Side-chain replacements in a minibinder against a thioredoxin H1-like protein

The site on this thioredoxin H1-like protein from Proteaceae poses a mixed chemical problem. Its loops present aromatic rings, prolines and backbone amides, while the neighboring helices carry charges of both signs. A binder has to cover the nonpolar surface without leaving polar groups buried and unpaired. All structures and binding effects described here are computed from models of the complex, and none is measured.

Target sequence: MAGQVIICSNQSHWENNKNSGKVMAFFTAPWSGQAHKLSPTVRDLAMEYPSIKVLQLDMRHFESLANTMKVEAAPAFLFLKDGKQITKLDYAKPEQLYDTMEQLQGYINLIISSIWGGGFVLVSY

Starting binder, 77 residues: DEKSIIKEVKELGKEFLKKLKEKIETADEEDKEKLMDLFENMKDDFKYALKQFDDGKLDVEDLKEFAKFLEKMIEKL

Computed backbone of the complex, before any changes:
């Protein structure tokens, strides 16, 4: 649902949401005070960037995925476009999250940008 | 039991922070900043987890999972 944090309950839910469009995946754990402190910011990001799906994953239920993605501690944030990881942040400050969401919102395919050496200015609202 | 898992979590947390401090001392400047941030964040998270358990917001199974997580983190250091 656009504008809300989507809680992923299992691997199928993750797979169904990660493969199309722009995604921010928020890894949490119930013992993580840093993840708890960032939860309001993540909710605000979901509302402010409705074109980006915001997913929440509890590391206890996604151990295999976390290992594959080198997510070693909560909080961690994966940023994806069409199922491909663009960047990862660990223990991010709110400012870093906003900066990265702005870049993802305006992101165009790197292949097109690389071929033309700077063709478009990314501006998105 | 409850007393046993609390002791285990505290011992694992202490071991993790000790090993992390040692890694910080030998890290280059770029890695050192990241490791120091991890050190402070993990220190805060230990306090948070124990407080959440004391407040009844975490149960014994949650602390067991936290202990498993700490064991994995120690192994990767």
């Amino acid at each position: 649902m656009a504008g809300q944090v989507i809680i992923c309950s299992n691997q199928s839910h993750w797979e169904n949401n990660k493969n199309s469009g722009k995604v921010m995946a928020f890894f949490t754990a119930p013992w993580s005070g840093q993840a708890h402190k960032l939860s309001p910011t993540v909710r605000d990001l979901a509302m402010e960037y409705p074109s980006i799906k915001v997913l929440q994953l509890d590391m206890r239920h996604f151990e295999s995925l976390a290992n594959t993605m080198k997510v070693e501690a909560a909080p961690a944030f994966l940023f994806l476009k069409d199922g491909k990881q663009i960047t990862k942040l660990d223990y991010a400050k709110p400012e870093q999250l906003y900066d990265t969401m702005e870049q993802l919102q305006g992101y165009i395919n790197l292949i097109i940008s690389s071929i033309w050496g700077g063709g478009f200015v990314l501006v998105s609202y | 039991d409850e007393k046993s898992i609390i002791k285990e979590v505290k011992e694992l947390g202490k071991e993790f922070l000790k090993k992390l401090k040692e890694k910080i001392e030998t890290a280059d400047e770029e890695d050192k900043e990241k490791l120091m941030d991890l050190f402070e964040n993990m220190k805060d998270d230990f306090k948070y987890a124990l407080k959440q358990f004391d407040d009844g917001k975490l149960d014994v199974e949650d602390l067991k999972e936290f202990a498993k997580f700490l064991e994995k983190m120690i192994e990767k250091l």

The binder initially faces the target with its second and third helices and the loop between them. Each variant is made from the running best, at first the starting binder, and compared with it. Replacements always refer to the binder.

Binding is evaluated for Y48F, which is predicted neither to help nor to hurt. Binder Tyr48, in helix 2, lies against target Trp31, Ser32, Gly33 and His36. Phenylalanine keeps the ring without the hydroxyl, which may therefore be dispensable, although the variant cannot be placed reliably. Tyrosine stays.

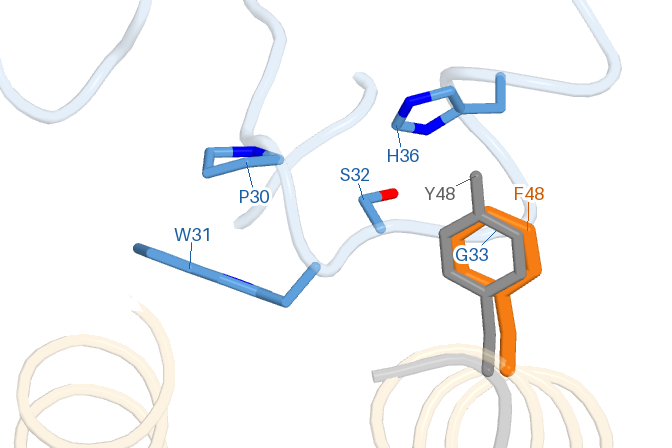
Y48F near target Trp31, Ser32, Gly33 and His36, with the old side chain gray, the new one orange and target residues blue, as in all close-ups. In every panel, a dashed line is a polar contact in that particular model; some don't hold up in repeat predictions, and the text doesn't count them.

Predicted affinity after F66L stands below that of the running best. Binder Phe66, in helix 3, rests against target Trp31. The leucine complex is too uncertain to interpret, but a smaller aliphatic group may cover the indole less well.

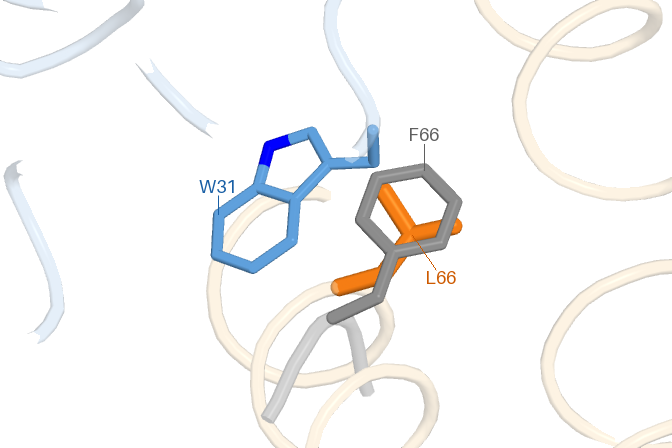
F66L beside target Trp31.

In the computational screen, D45E is predicted to weaken binding. Binder Asp45, in helix 2, touches target Ser32 and Gln34 and hydrogen-bonds to the backbone of Gly33 and Gln34. Glutamate gives no dependable model; its extra methylene may carry the carboxylate past those amides.

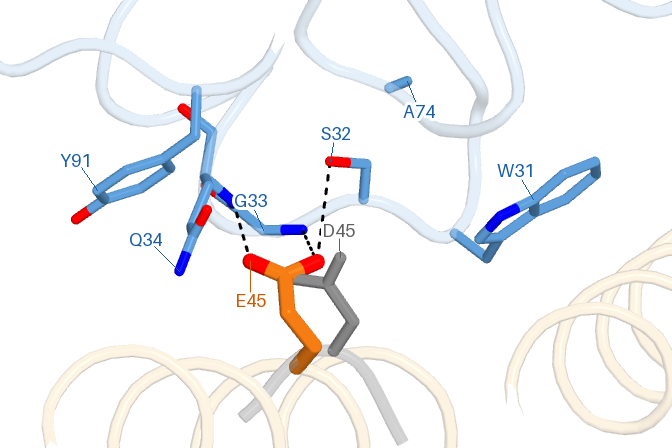
D45E near target Ser32, Gly33 and Gln34.

In the E65D variant, the modelled interaction with the target is strengthened. Binder Glu65, in helix 3, touches only target Trp31. Aspartate keeps that contact and adds a salt bridge to target Arg60, already paired with binder Asp62. The shorter side chain apparently positions the charge better, and E65D becomes the running best.

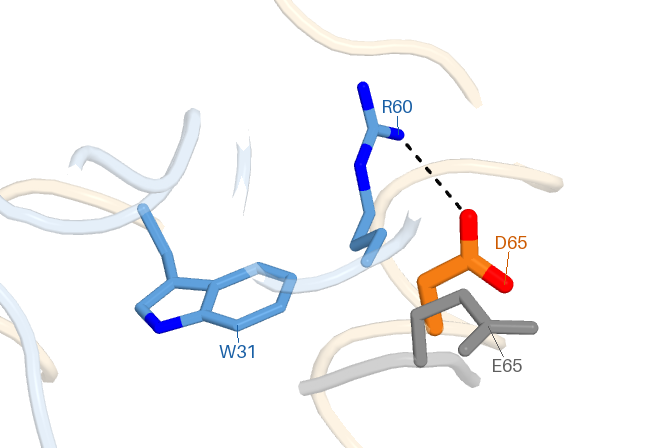
E65D with target Trp31 and Arg60.

K72Q is predicted to make no appreciable difference to binding. In this background binder Lys72, in helix 3, only grazes target Glu63, as does glutamine. Binder Lys68 picks up a salt bridge to Glu63, perhaps compensating, while binder Leu38 leaves target Tyr91. Lysine is retained.

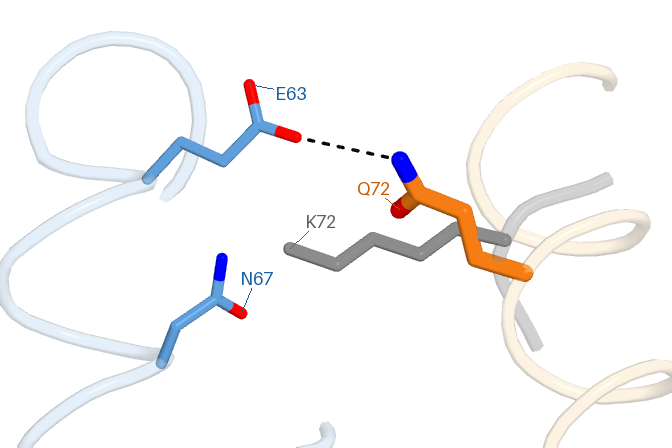
K72Q near target Glu63 and Asn67.

With F66L, now made alongside Asp65, predicted affinity falls below that of the running best. Leucine still reaches target Trp31, and binder Asp45 gains a hydrogen bond to target Ser32 and contact with Gln34. Those gains do not explain the decline, which more plausibly reflects the loss of a broad aromatic face.

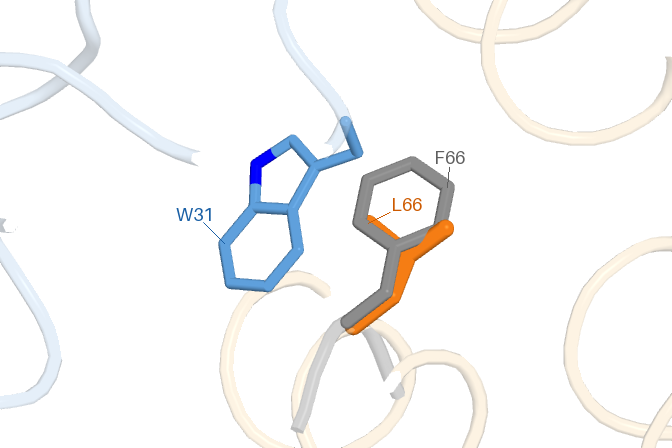
F66L against target Trp31.

The screen predicts that N41T leaves binding about unchanged. Binder Asn41, in helix 2, touches target Gln34 and Tyr91, whereas the shorter threonine reaches only Tyr91. Binder Asp45 also loses its hydrogen bond to the Gln34 backbone, suggesting that Gln34 contributes little. Asparagine is kept.

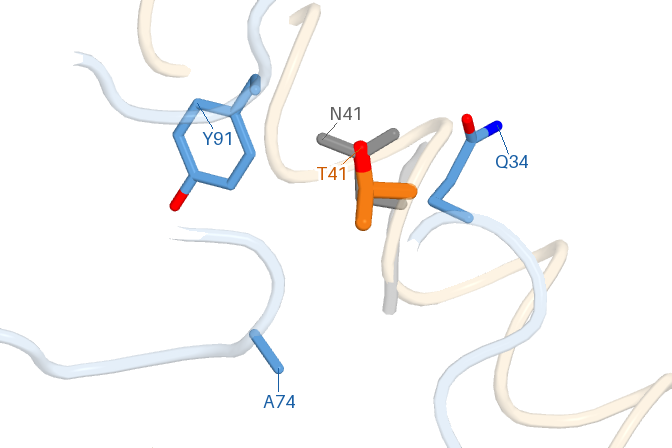
N41T near target Gln34, Ala74 and Tyr91.

In the L58V variant, the computed interaction is greatly weakened. Binder Leu58 extends from the connecting loop to target Pro30. Valine may be too short to meet the proline ring, though its complex is not modelled with confidence.

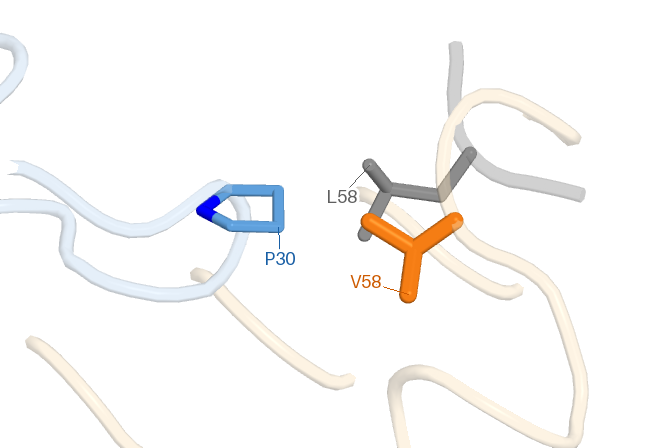
L58V beside target Pro30.

Evaluated again in the Asp65 background, D45E is predicted to hurt binding severely. Binder Asp45 here touches target Ser32 and bonds to the Gly33 and Gln34 backbone. Glutamate again yields no reliable arrangement, consistent with little room for a longer side chain.

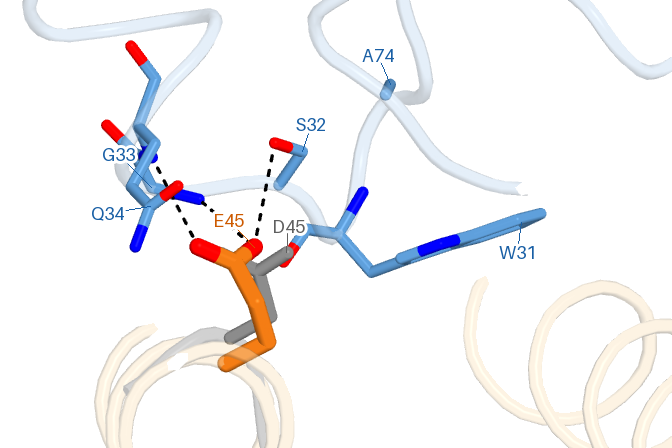
D45E with target Ser32, Gly33 and Gln34.

Expected affinity after L58Q stands below that of the running best. Glutamine trades the nonpolar contact with target Pro30 for a hydrogen bond to its backbone, and binder Leu38 loses target Tyr91. Together with valine, this suggests that the position needs both reach and hydrophobicity.

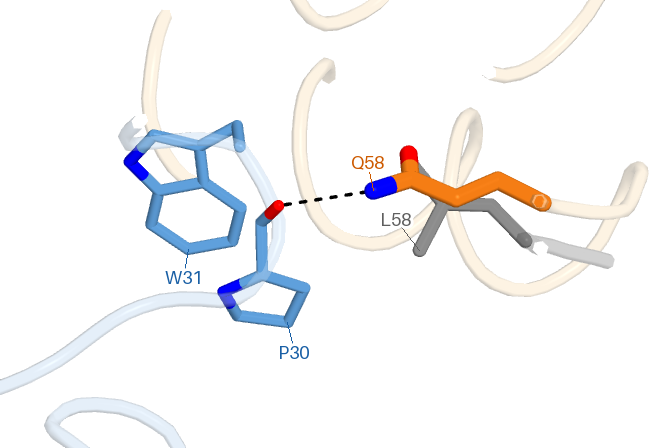
L58Q near target Pro30 and Trp31.

In the screen, Y48V is predicted to weaken binding sharply. No trustworthy complex emerges, but valine is probably too small to span the target surface from Trp31 to His36 that the binder's tyrosine ring covers.

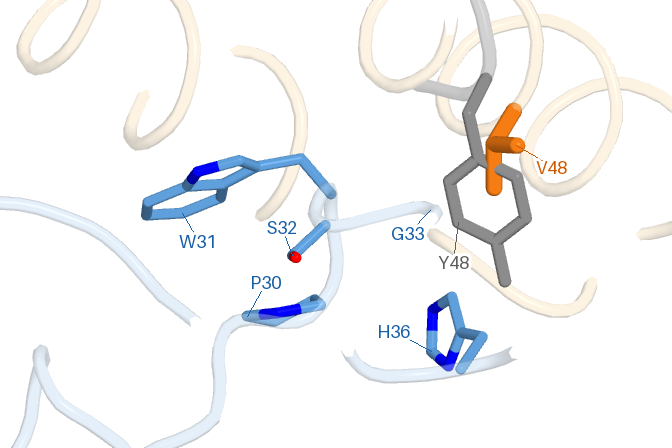
Y48V near target Trp31, Ser32, Gly33 and His36.

With D45K, the modelled interaction is much weaker. A long cation replaces the short carboxylate that accepts hydrogen bonds from the target's Gly33 and Gln34 backbone. Lysine cannot do the same and may crowd the site, although its placement is unresolved.

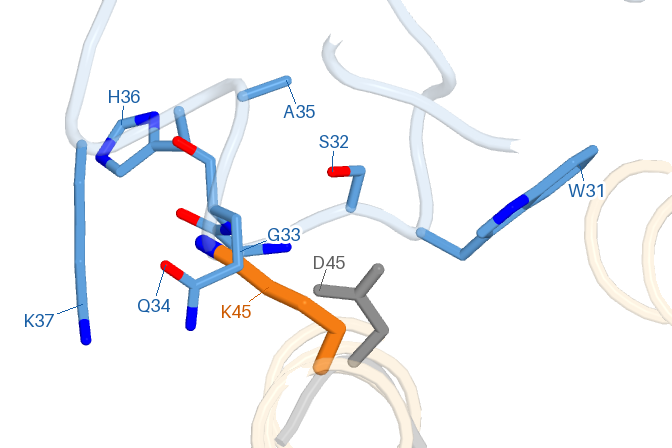
D45K laid onto the earlier design's pose, near target residues Trp31 through Lys37.

Binding is evaluated for F66I, which is predicted to hurt it greatly. The model does not establish whether isoleucine still meets target Trp31. Like leucine it lacks a ring, and its β-branch may also fit the binder helix poorly.

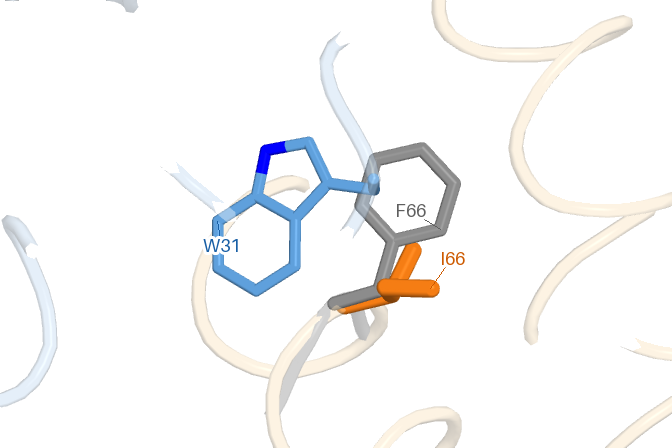
F66I laid onto the earlier design's pose, beside target Trp31.

Predicted affinity after D37A stands far above that of the running best. Binder Asp37, in helix 2, has no consistent target partner, whereas alanine lies against target Tyr91. Binder Asn41 exchanges its contact with target Gln34 for a hydrogen bond to the Ala74 backbone. Binder Asp45 gives up its Gly33 and Gln34 backbone bonds and meets target Trp31. Replacing a charge with a methyl group seems to let the helix settle differently against the target. The running best is now D37A/E65D.

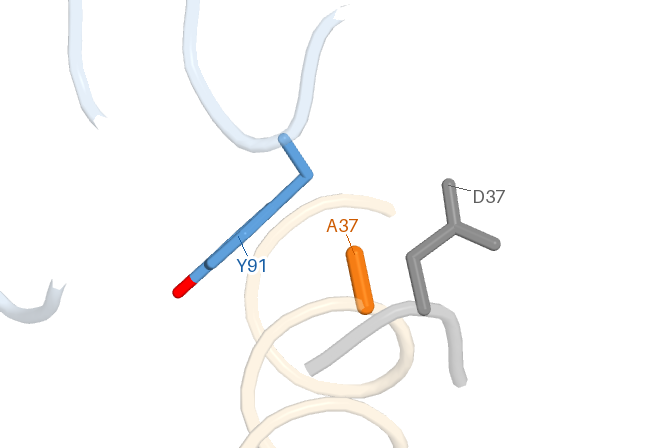
D37A beside target Tyr91.

The screen predicts that Y48R weakens binding substantially. Arginine is large but flexible and charged, and it gives no convincing model at the target's Trp31 to His36 patch. Since only phenylalanine matches tyrosine among the replacements tried, an aromatic ring appears to matter more than bulk.

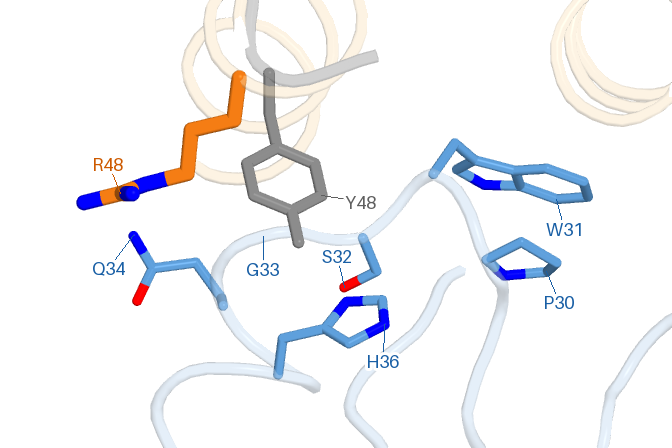
Y48R near target Trp31, Ser32, Gly33 and His36.

In the K72R variant, the computed interaction is greatly weakened. Binder Lys72 now forms a salt bridge with target Glu63, but arginine holds no lasting contact despite its equal charge. Binder Asn41 loses its bond to target Ala74 and returns to Gln34, while binder Asp45 regains the Gly33 backbone. The bulkier guanidinium may disturb the new fit, whereas glutamine was tolerated when this contact was marginal.

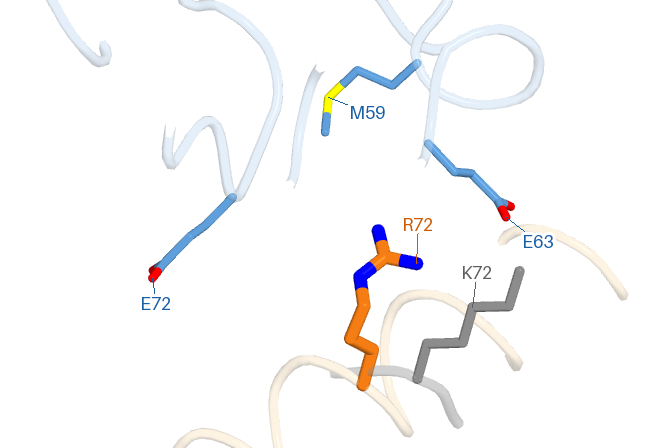
K72R near target Met59, Glu63 and Glu72.

D45V is predicted to hurt binding badly. In the running best, binder Asp45 touches only target Trp31, yet hydrophobic valine yields no secure model. A β-branched, nonpolar group may suit neither the binder helix nor the nearby polar backbone of the target.

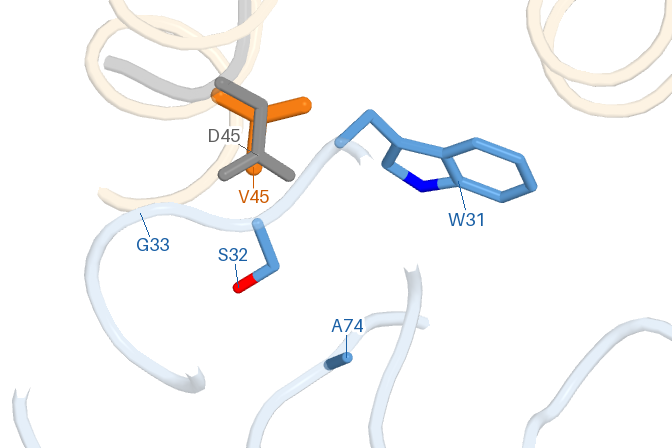
D45V near target Trp31, Ser32, Gly33 and Ala74.

Expected affinity after L38D stands far below that of the running best. Binder Leu38, in helix 2, brushes target Glu72, Ala73 and Tyr91, and aspartate stays in contact with none of them. The Ala37, Asn41 and Asp45 contacts gained with D37A all disappear, and the earlier ones to target Gly33 and Gln34 return. A carboxylate is probably costly to bury here and may be repelled by target Glu72.

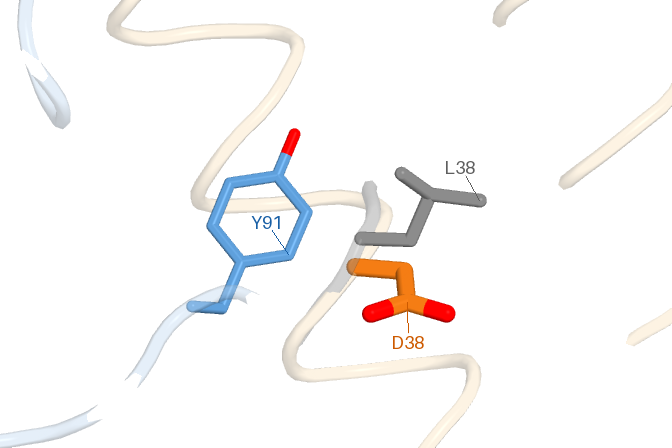
L38D beside target Tyr91, with the old binder laid onto the new pose.

In the screen, D45S is predicted to strengthen binding. Serine touches target Trp31 just as aspartate does, so the contacts alone do not explain the gain. With the backbone bonds already gone, a small neutral polar group may be cheaper to bury than a carboxylate, while avoiding the length of glutamate or lysine and the branching of valine. D45S is carried forward.

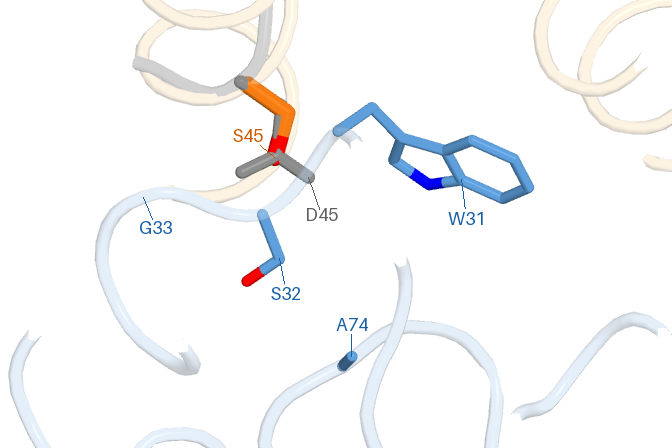
D45S near target Trp31, Ser32, Gly33 and Ala74.

The best design overall is D37A/D45S/E65D. Its interface is modelled with confidence, and it is predicted to bind far better than the starting binder.

Final binder sequence: DEKSIIKEVKELGKEFLKKLKEKIETADEEDKEKLMALFENMKDSFKYALKQFDDGKLDVEDLKDFAKFLEKMIEKL

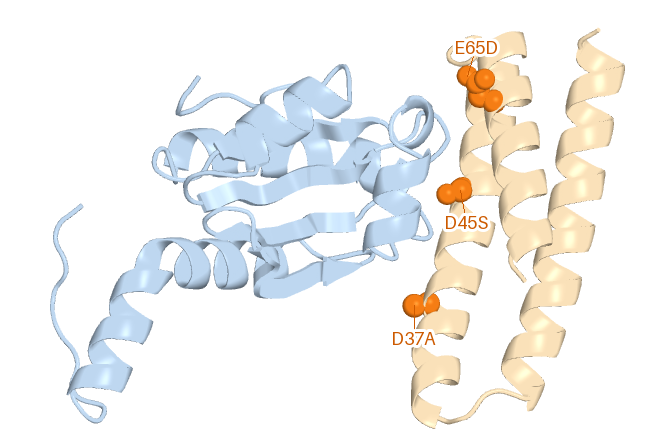
The whole final complex, with the target pale blue, the binder pale orange and the side chains that differ from the start as orange spheres.

The predictions favor a binder that encloses target Trp31, here with Ser45, Tyr48, Ala49, Phe66 and Phe69, of which Ala49 and Phe69 were not varied. Binder positions 48 and 66 prefer aromatic rings, position 45 a small polar side chain, and position 58 a leucine that reaches target Pro30. Toward target Tyr91 and Glu72, the models favor nonpolar Ala37 and Leu38, with binder Asn41 bonding to the target's Ala74 backbone. Charge is best placed where it has a partner: binder Asp62 and Asp65 at target Arg60, and binder Lys72 at target Glu63. The predictions disfavor aspartate at binder positions 37 and 38, long or β-branched side chains at 45, loss of the ring at 48 or 66, shorter or polar side chains at 58, and arginine at 72.